# Side-chain swaps in a nanobody modelled against formylmethanofuran dehydrogenase subunit D

The target was subunit D of an archaeal formylmethanofuran dehydrogenase.

Target sequence: MRVTIVTFRDIFQSEVQEVDRFGEDYRRMSAVVFLDKSDAAKAGIKDGSNVLVESDNGRVVVVARISDDAHPGLAFMPNSPWSNRLVPAETDDTRIPSYKSISATVSVTDDKVPTVEDLLRELVS

Starting nanobody, numbered sequentially and not by an antibody scheme: QLQLVESGGGLVQAGGSMRLSCAASRNTVGYTMGWHRQAPGKQRELVAKIYLDVTGYADSVKGRFTISRDNTKNTVYLQMNSLKVEDTAVYYCAAVSYLNGRLYWGQGTQVTVSS

Predicted starting complex, target first:
């Protein structure tokens, strides 16, 4: 299923990151994608399912949550190490803003949601 | 368009317990839900918040109050134990939209703790 993903930043997410960015609380609030109910139904995605999100720049497994504030064709993700897997890496010494809109596909998976450690290991390797 | 309705307030003796409820008019998945309170002559203050299953508390209520949610009922709860006279206030349910940070408030429910 193809969607446009819009990333957002949340103050509570930032507070939890400062306390323990490797902790389960940060992962649980950050490794999510909010989907429209009709889009989720068409793709066979249930609330709380693991989903593979794939863009031209990478892929990541996150938890799908069904939200009334999402819209058909639009999905929402917190700005985080998980959503950063879907955007281009910064390639120069200027501070380029993160992408706010990402074309991606979303599909059901049995794969596990990565930890922060898993994401970091993949970058170094 | 999001409406929040609090209930469960009233009079309780110090040391007692009370549970507040906040019913939302629609699904609030992705919202940060919270409880704030305002005592007479004081500023409104955050008491507790919840985002998905992650919670945060004001220091003054840690260990005594518990926020929780039931998404099947679009309802957020505040369980208040070991109540003190200082907990006397109007308690407000609040919701913050993840889309634009818009803040929604309920009308409030009075909690009065007598000694």
């Amino acid at each position: 299923m193809r969607v446009t993903i819009v990333t957002f930043r949340d103050i509570f997410q930032s507070e939890v990151q400062e306390v323990d960015r490797f902790g389960e609380d940060y992962r649980r609030m950050s490794a999510v994608v909010f989907l429209d109910k009709s889009d989720a139904a068409k793709a066979g995605i249930k609330d709380g399912s693991n989903v593979l999100v794939e863009s031209d720049n990478g892929r990541v497994v996150v938890v799908a949550r069904i939200s009334d504030d999402a819209h058909p064709g639009l999905a929402f993700m917190p700005n985080s190490p998980w959503s950063n897997r879907l955007v281009p890496a910064e390639t120069d010494d200027t501070r380029i803003p993160s992408y706010k809109s990402i074309s991606a596909t979303v599909s059901v998976t049995d794969d596990k949601v990565p930890t922060v450690e898993d994401l970091l290991r993949e970058l170094v390797s | 368009q999001l409406q929040l309705v609090e209930s469960g307030g009233g009079l309780v003796q110090a040391g007692g317990s009370m549970r507040l409820s906040c019913a939302a008019s629609r699904n609030t998945v992705g919202y940060t839900m919270g409880w704030h309170r305002q005592a007479p002559g004081k500023q409104r203050e955050l008491v507790a918040k919840i985002y998905l299953d992650v919670t945060g508390y004001a220091d003054s209520v840690k260990g005594r109050f518990t926020i929780s949610r039931d998404n099947t009922k679009n309802t957020v709860y505040l369980q208040m134990n070991s109540l003190k006279v200082e907990d006397t206030a109007v308690y407000y349910c609040a919701a913050v939209s993840y889309l634009n940070g818009r803040l929604y408030w309920g009308q409030g429910t009075q909690v009065t703790v007598s000694s």

All structures and binding changes were computed predictions, not laboratory measurements.

(1) Y51F/L52K altered CDR2 of the binder, where Tyr51 lay against target Phe12 and Met29, and Leu52 against target Phe34. Predicted binding was severely impaired relative to the starting design, which was retained. The mutant could not be placed reliably on the target, so no new contacts could be read. A charged lysine may have suited the Phe34 surface poorly, but the two swaps were not separated.

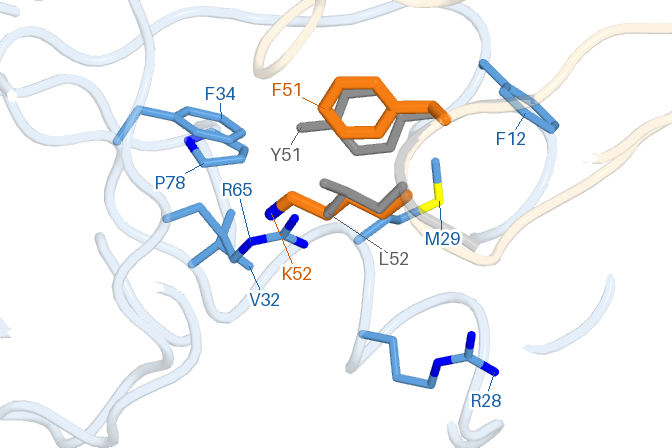
Y51F/L52K laid onto the earlier pose, with old side chains gray, new ones orange and target residues, including Phe12, Met29 and Phe34, blue. The close-ups each come from a single predicted structure, whose polar contacts are dashed; the text goes by what most predictions agree on, which may be fewer bonds.

(2) G30L/L52N replaced binder Gly30 in CDR1, which grazed target Phe34, and Leu52, which rested on the same ring. The predicted verdict was an impaired binder, and the pair was dropped. Leu30 met target Phe8, Phe34 and Ser67, while Asn52 hydrogen-bonded to target Arg65 and the Arg28 backbone. The pose shifted, and losses included the salt bridge from binder Lys49 to target Glu15. Either swap could have been responsible.

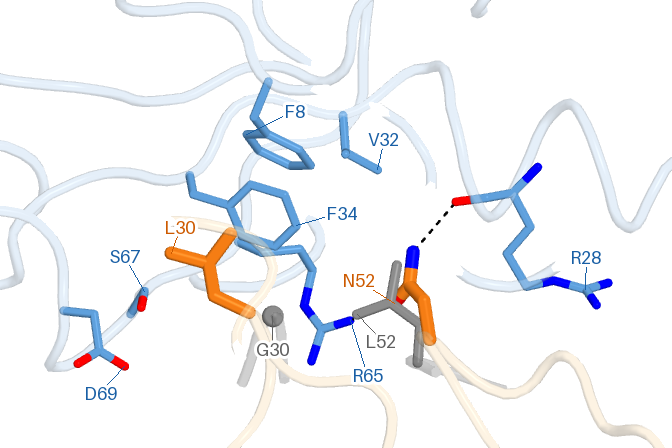
G30L/L52N with target Phe8, Arg28, Phe34, Arg65 and Ser67.

(3) G56I added a branched side chain at binder Gly56 in CDR2, previously in marginal contact with target Phe12. The mutant was predicted to perform worse than the starting design. Ile56 and binder Thr32 both settled against Phe12, so the added contacts did not explain the decline. Glycine's small size or backbone freedom may have mattered.

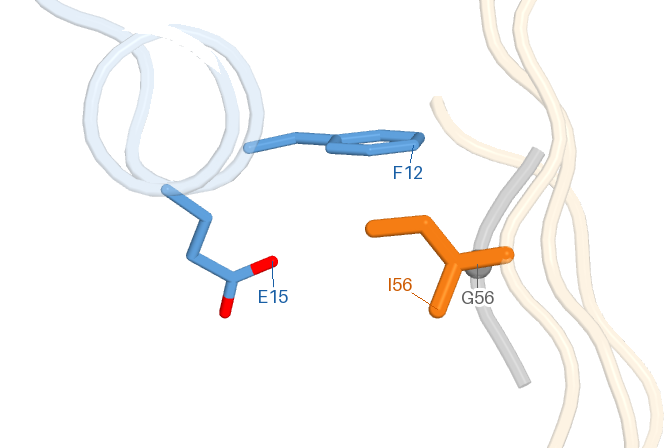
G56I beside target Phe12 and Glu15.

(4) V96T changed binder Val96, a CDR3 residue without persistent target contact. The swap was predicted to be favorable for binding, and this mutant became the best design so far. Thr96 made no lasting contact either, leaving the gain unexplained by the interface. Threonine resembles valine in shape but carries a hydroxyl, which might have influenced the loop indirectly.

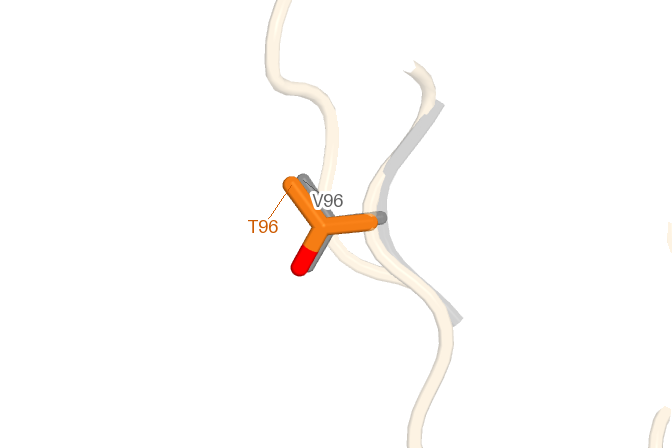
V96T, with no target residue near enough to be drawn.

(5) G56P, made in the V96T background, replaced the binder glycine that skimmed target Phe12. Modelling suggested that it hindered recognition of the target. Pro56 contacted target Phe12 and Val16, but binder Asp53 lost its salt bridge to target Arg28, and binder Val29 its backbone hydrogen bond to target Ser67. As with isoleucine, a larger and less flexible residue may have disturbed CDR2.

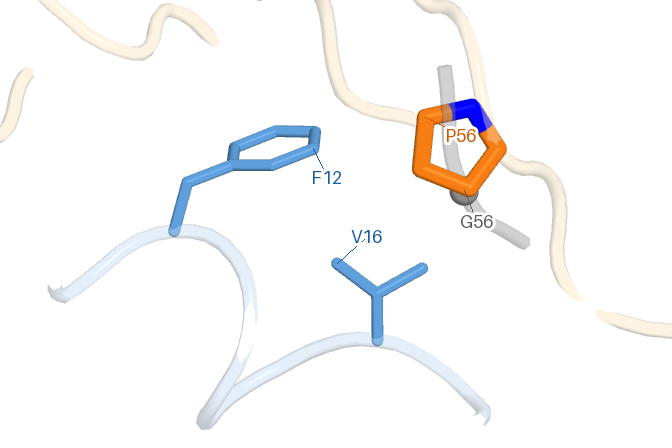
G56P beside target Phe12 and Val16.

(6) K49F/L52W placed two aromatic residues in CDR2. Binder Lys49 had lain on target Phe12 and paired with Glu15, while binder Leu52 had touched target Val32, Phe34 and Arg65. In predicted binding, the mutant was greatly impaired. The pose moved, Phe49 met target Phe12, Val16 and Met29, and Trp52 kept only Arg65. Loss of the salt bridge and excess bulk at position 52 were both plausible causes.

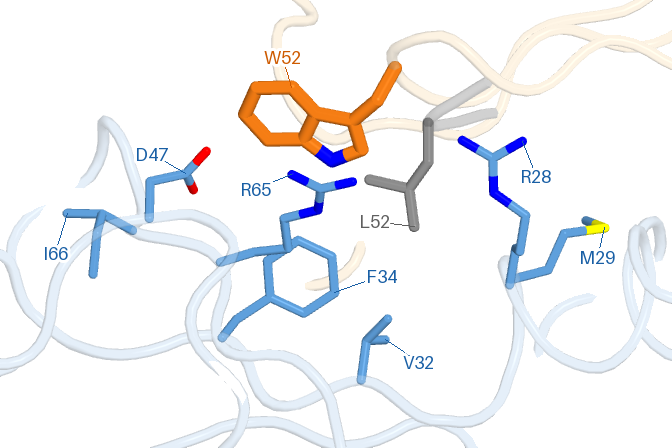
The L52W swap with target Val32, Phe34 and Arg65.

(7) D53W/V54I enlarged binder Asp53, which formed a salt bridge with target Arg28, and binder Val54, which sat against target Phe12, Asp25 and Met29. The computed verdict was a much poorer binder. No dependable bound arrangement emerged. Removing a charge pair while crowding the loop may have been costly, although neither swap was tested alone.

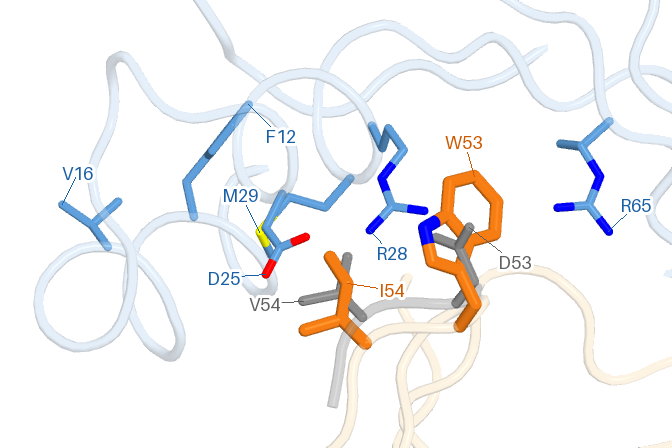
D53W/V54I with target Phe12, Asp25, Arg28 and Met29.

(8) G30R introduced a long cationic side chain where binder Gly30 had only brushed target Phe34. The mutant was predicted to perform worse than the best design so far. Arg30 lay on target Phe34 and Phe76, hydrogen-bonded to Ser67 and His71, and paired with Asp69. However, binder Asn27 and Val29 lost backbone hydrogen bonds to target Asp68 and Ser67, and binder Tyr31 no longer rested on target Asp69. Arginine apparently gained its contacts at its neighbors' expense.

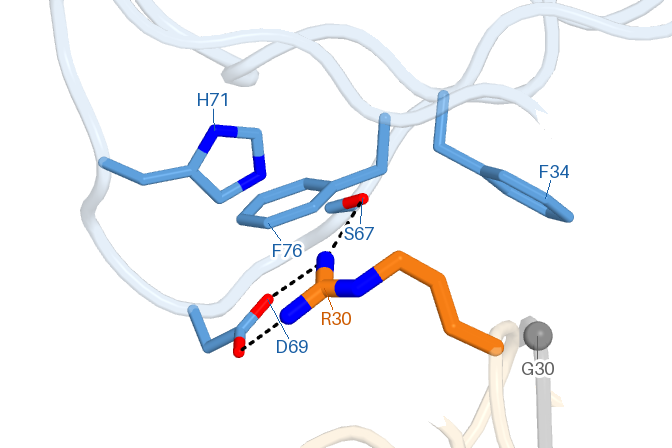
G30R among target Phe34, Ser67, Asp69, His71 and Phe76.

(9) V29M lengthened binder Val29 in CDR1, which touched target Phe34 and made a backbone hydrogen bond to Ser67. The swap was predicted to be neutral for binding and was not kept. Met29 preserved both interactions and added packing against target Arg65, Ile66 and Ser67. The extra contact may have been worth little, or been offset by the cost of ordering a flexible side chain.

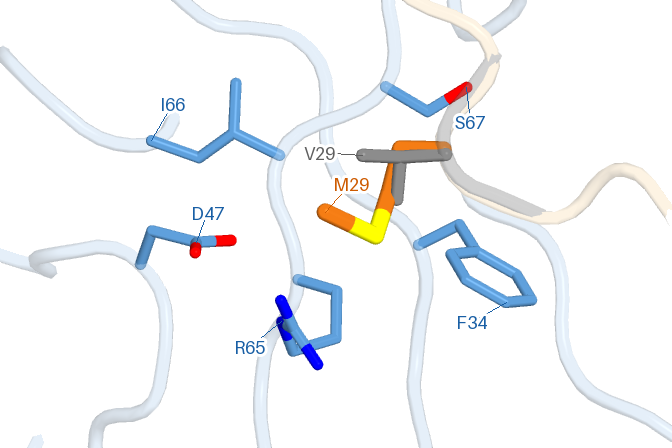
V29M with target Phe34, Arg65, Ile66 and Ser67.

(10) I50P replaced binder Ile50, a CDR2 residue that scarcely reached target Phe12. Modelling suggested that it strongly hindered recognition. The mutant had no well-defined position on the target. Because proline restricts the backbone and lacks an amide hydrogen, damage to the structure supporting CDR2 seemed likelier than loss of a direct contact.

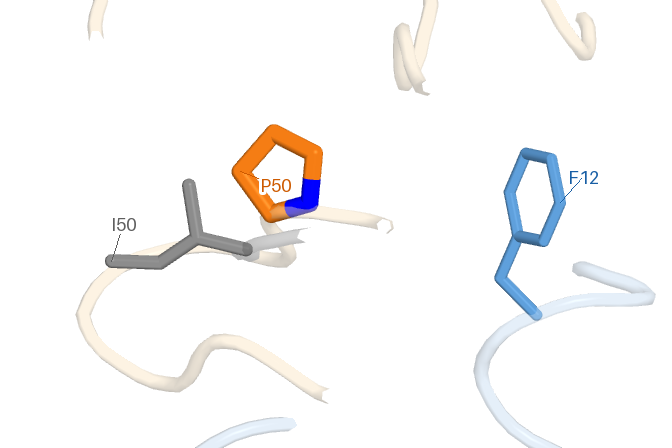
I50P near target Phe12.

(11) Y51M/Y98G removed two binder tyrosines. Tyr51 had contacted target Phe12 and Met29, while Tyr98 in CDR3 had covered target Phe8, Phe34, Asp69 and Phe76 and hydrogen-bonded to Ser67. Predicted binding improved, and both swaps joined V96T in the best design so far. Met51 kept the same partners, whereas Gly98 only grazed target Phe8, Arg9 and Asp10. Binder Thr32 gained contact with target Phe12, and binder Asp53 lost its salt bridge to target Arg28. The contacts did not readily explain the gain, and neither swap could be credited alone.

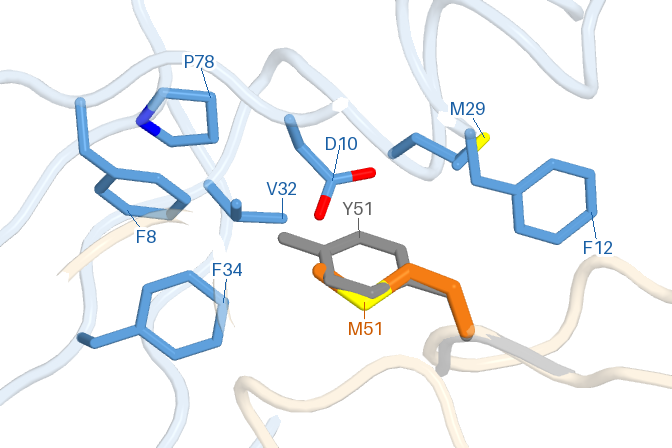
The Y51M swap with target Phe12, Met29 and neighboring residues.

(12) G98E put an acidic side chain on the new binder Gly98, which lay at the fringe of target Phe8, Arg9 and Asp10. The prediction was an impaired binder, so glycine stayed. Glu98 pressed against target Arg9 and Asp10 without forming a salt bridge, and binder Thr32 lost contact with target Phe12. A carboxylate next to Asp10 may have been repelled.

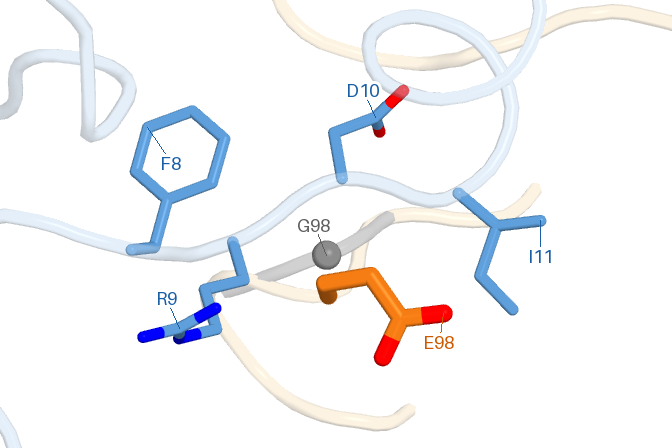
G98E beside target Phe8, Arg9, Asp10 and Ile11.

(13) V29W placed a large ring at binder Val29, then in contact with target Phe34. The mutant was predicted to perform on par with the best design so far, and valine was retained. Trp29 touched target Phe34 and Arg65 and hydrogen-bonded to Asp47, while binder Thr32 gained a hydrogen bond to target Asp10. The position seemed to have room for bulk without rewarding it.

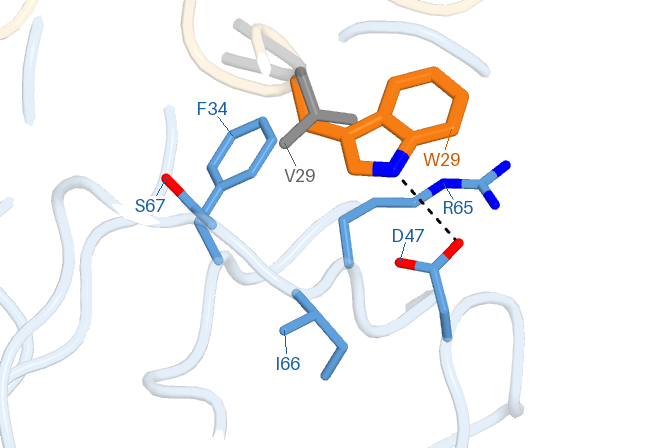
V29W with target Phe34, Asp47 and Arg65.

(14) L52D introduced a charge at binder Leu52, which nestled among target Met29, Val32, Phe34 and Arg65. The swap was computed to be unfavorable for binding. Asp52 formed a salt bridge with Arg65 but gave up leucine's packing. The ion pair probably could not repay the loss of nonpolar contact and the cost of desolvating a carboxylate.

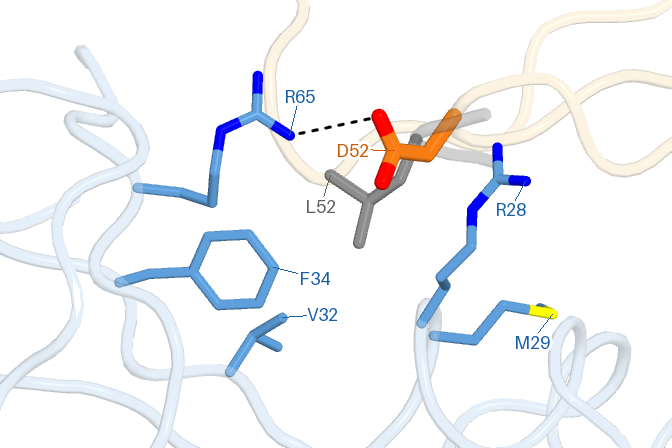
L52D with target Met29, Val32, Phe34 and Arg65.

(15) G30L, this time alone, replaced the binder glycine that lightly touched target Phe34. Modelling suggested that it enhanced recognition, and it was added to the best design so far. Leu30 lay against target Phe8, Phe34 and Phe76 with no contacts lost elsewhere, probably burying aromatic surface once covered by binder Tyr98. The contrast with mutant 2 could have reflected the absence of L52N, the changed background, or both.

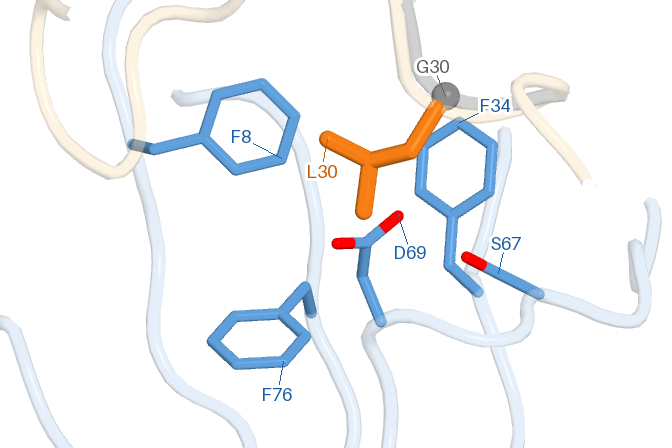
G30L with target Phe8, Phe34 and Phe76.

(16) L30I exchanged binder Leu30, seated on target Phe8, Phe34 and Phe76, for its isomer. The predicted verdict was an equivalent binder, and leucine remained. Ile30 reached the same rings and also target Asp69. Aliphatic character at this size appeared to matter more than the position of the branch.

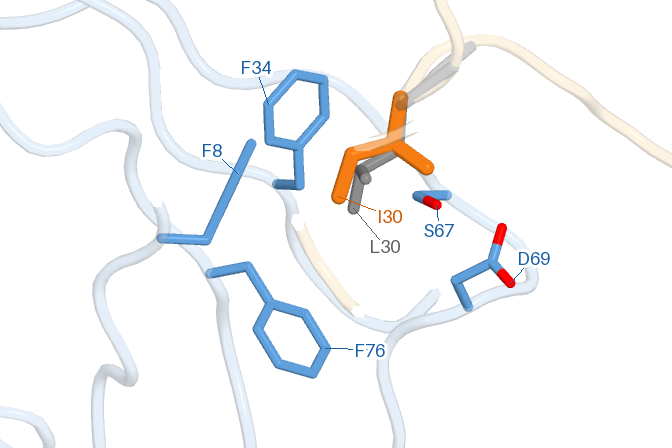
L30I with target Phe8, Phe34, Asp69 and Phe76.

(17) V29L extended binder Val29, which now contacted target Phe34, Arg65 and Ser67. In the predictions, the mutant performed about as well as the best design so far, and it was not adopted. Leu29 retained only Arg65. Together with the methionine and tryptophan mutants, this suggested that binding depended little on the exact side-chain contacts here.

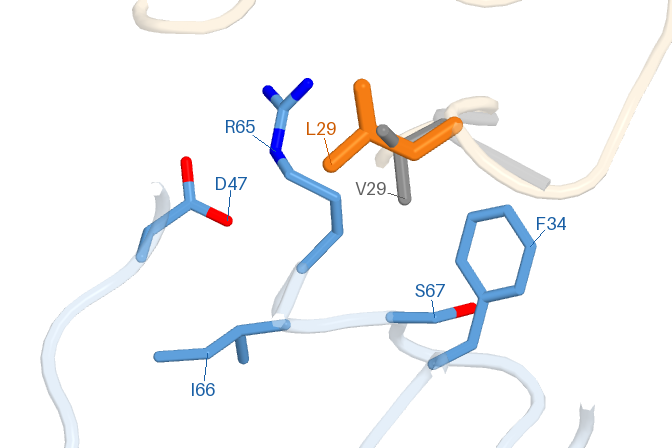
V29L near target Phe34, Arg65 and Ser67.

(18) Y31M/L52D changed binder Tyr31 in CDR1, which leaned on and hydrogen-bonded to target Asp69, and binder Leu52, which touched target Met29, Phe34 and Arg65. The pair was predicted to be highly unfavorable for binding. Met31 hardly reached Asp69, Asp52 again traded packing for a salt bridge with Arg65, and binder Asn27 lost its hydrogen bond to the target Ile66 backbone. The drop exceeded that for L52D alone, hinting that Tyr31 contributed, although the backgrounds differed.

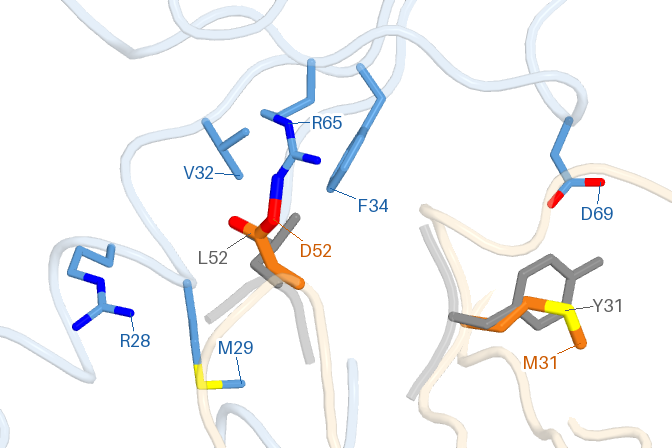
Y31M/L52D with target Met29, Phe34, Arg65 and Asp69.

(19) L52W, now as a single swap, enlarged the binder leucine lying against target Met29, Phe34 and Arg65. Modelling suggested that it severely hindered recognition, and leucine was kept. Trp52 contacted the same residues plus Val32, and binder Asp53 regained its salt bridge to target Arg28, while binder Val29 lost contact with target Arg65. These changes did not account for so large a decline; the indole may have been too big to fit without strain.

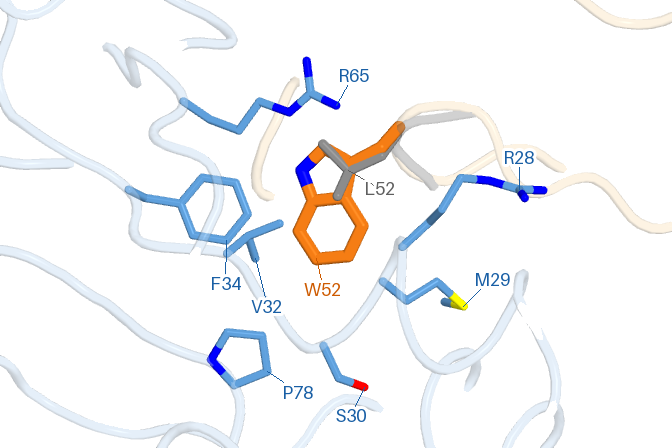
L52W among target Met29, Val32, Phe34 and Arg65.

The best design overall was mutant 15, carrying G30L/Y51M/V96T/Y98G. It was predicted to bind far better than the starting nanobody, and its interface was modelled with confidence.

Final sequence: QLQLVESGGGLVQAGGSMRLSCAASRNTVLYTMGWHRQAPGKQRELVAKIMLDVTGYADSVKGRFTISRDNTKNTVYLQMNSLKVEDTAVYYCAATSGLNGRLYWGQGTQVTVSS

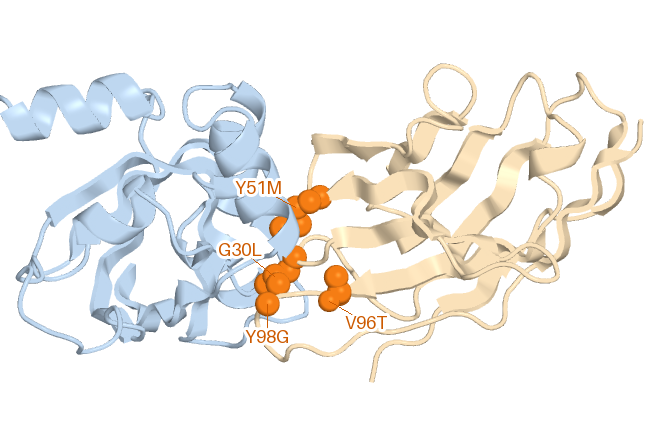
The final complex, with the target pale blue, the binder pale orange and side chains differing from the start as orange spheres.

Overall, the predictions favored medium-sized nonpolar side chains over the target's hydrophobic surface. Leucine or isoleucine at binder position 30 covered target Phe8, Phe34 and Phe76, with binder Leu99 also reaching Phe8 and Phe76. Binder Leu52 spanned target Met29, Phe34 and Arg65, and every mutant that replaced it fared worse. Binder Met51 and Val54 lay on target Phe12 and Met29, with binder Thr32 also touching Phe12. Polar contacts completed the interface: binder Lys49 paired with target Glu15, binder Arg26 and Tyr31 engaged target Asp69, and binder Asn27 hydrogen-bonded to target Ile66 and Asp68.

Elsewhere in the binder, the predictions favored threonine at 96, glycine at 56, and glycine at 98 in company with Met51, while position 29 tolerated each hydrophobic residue tried. They disfavored aspartate or tryptophan at 52, arginine at 30, glutamate at 98, proline at 50, and isoleucine or proline at 56. Additional contacts alone were a poor guide, since new salt bridges that came at the cost of existing packing or backbone hydrogen bonds accompanied weaker predicted binding.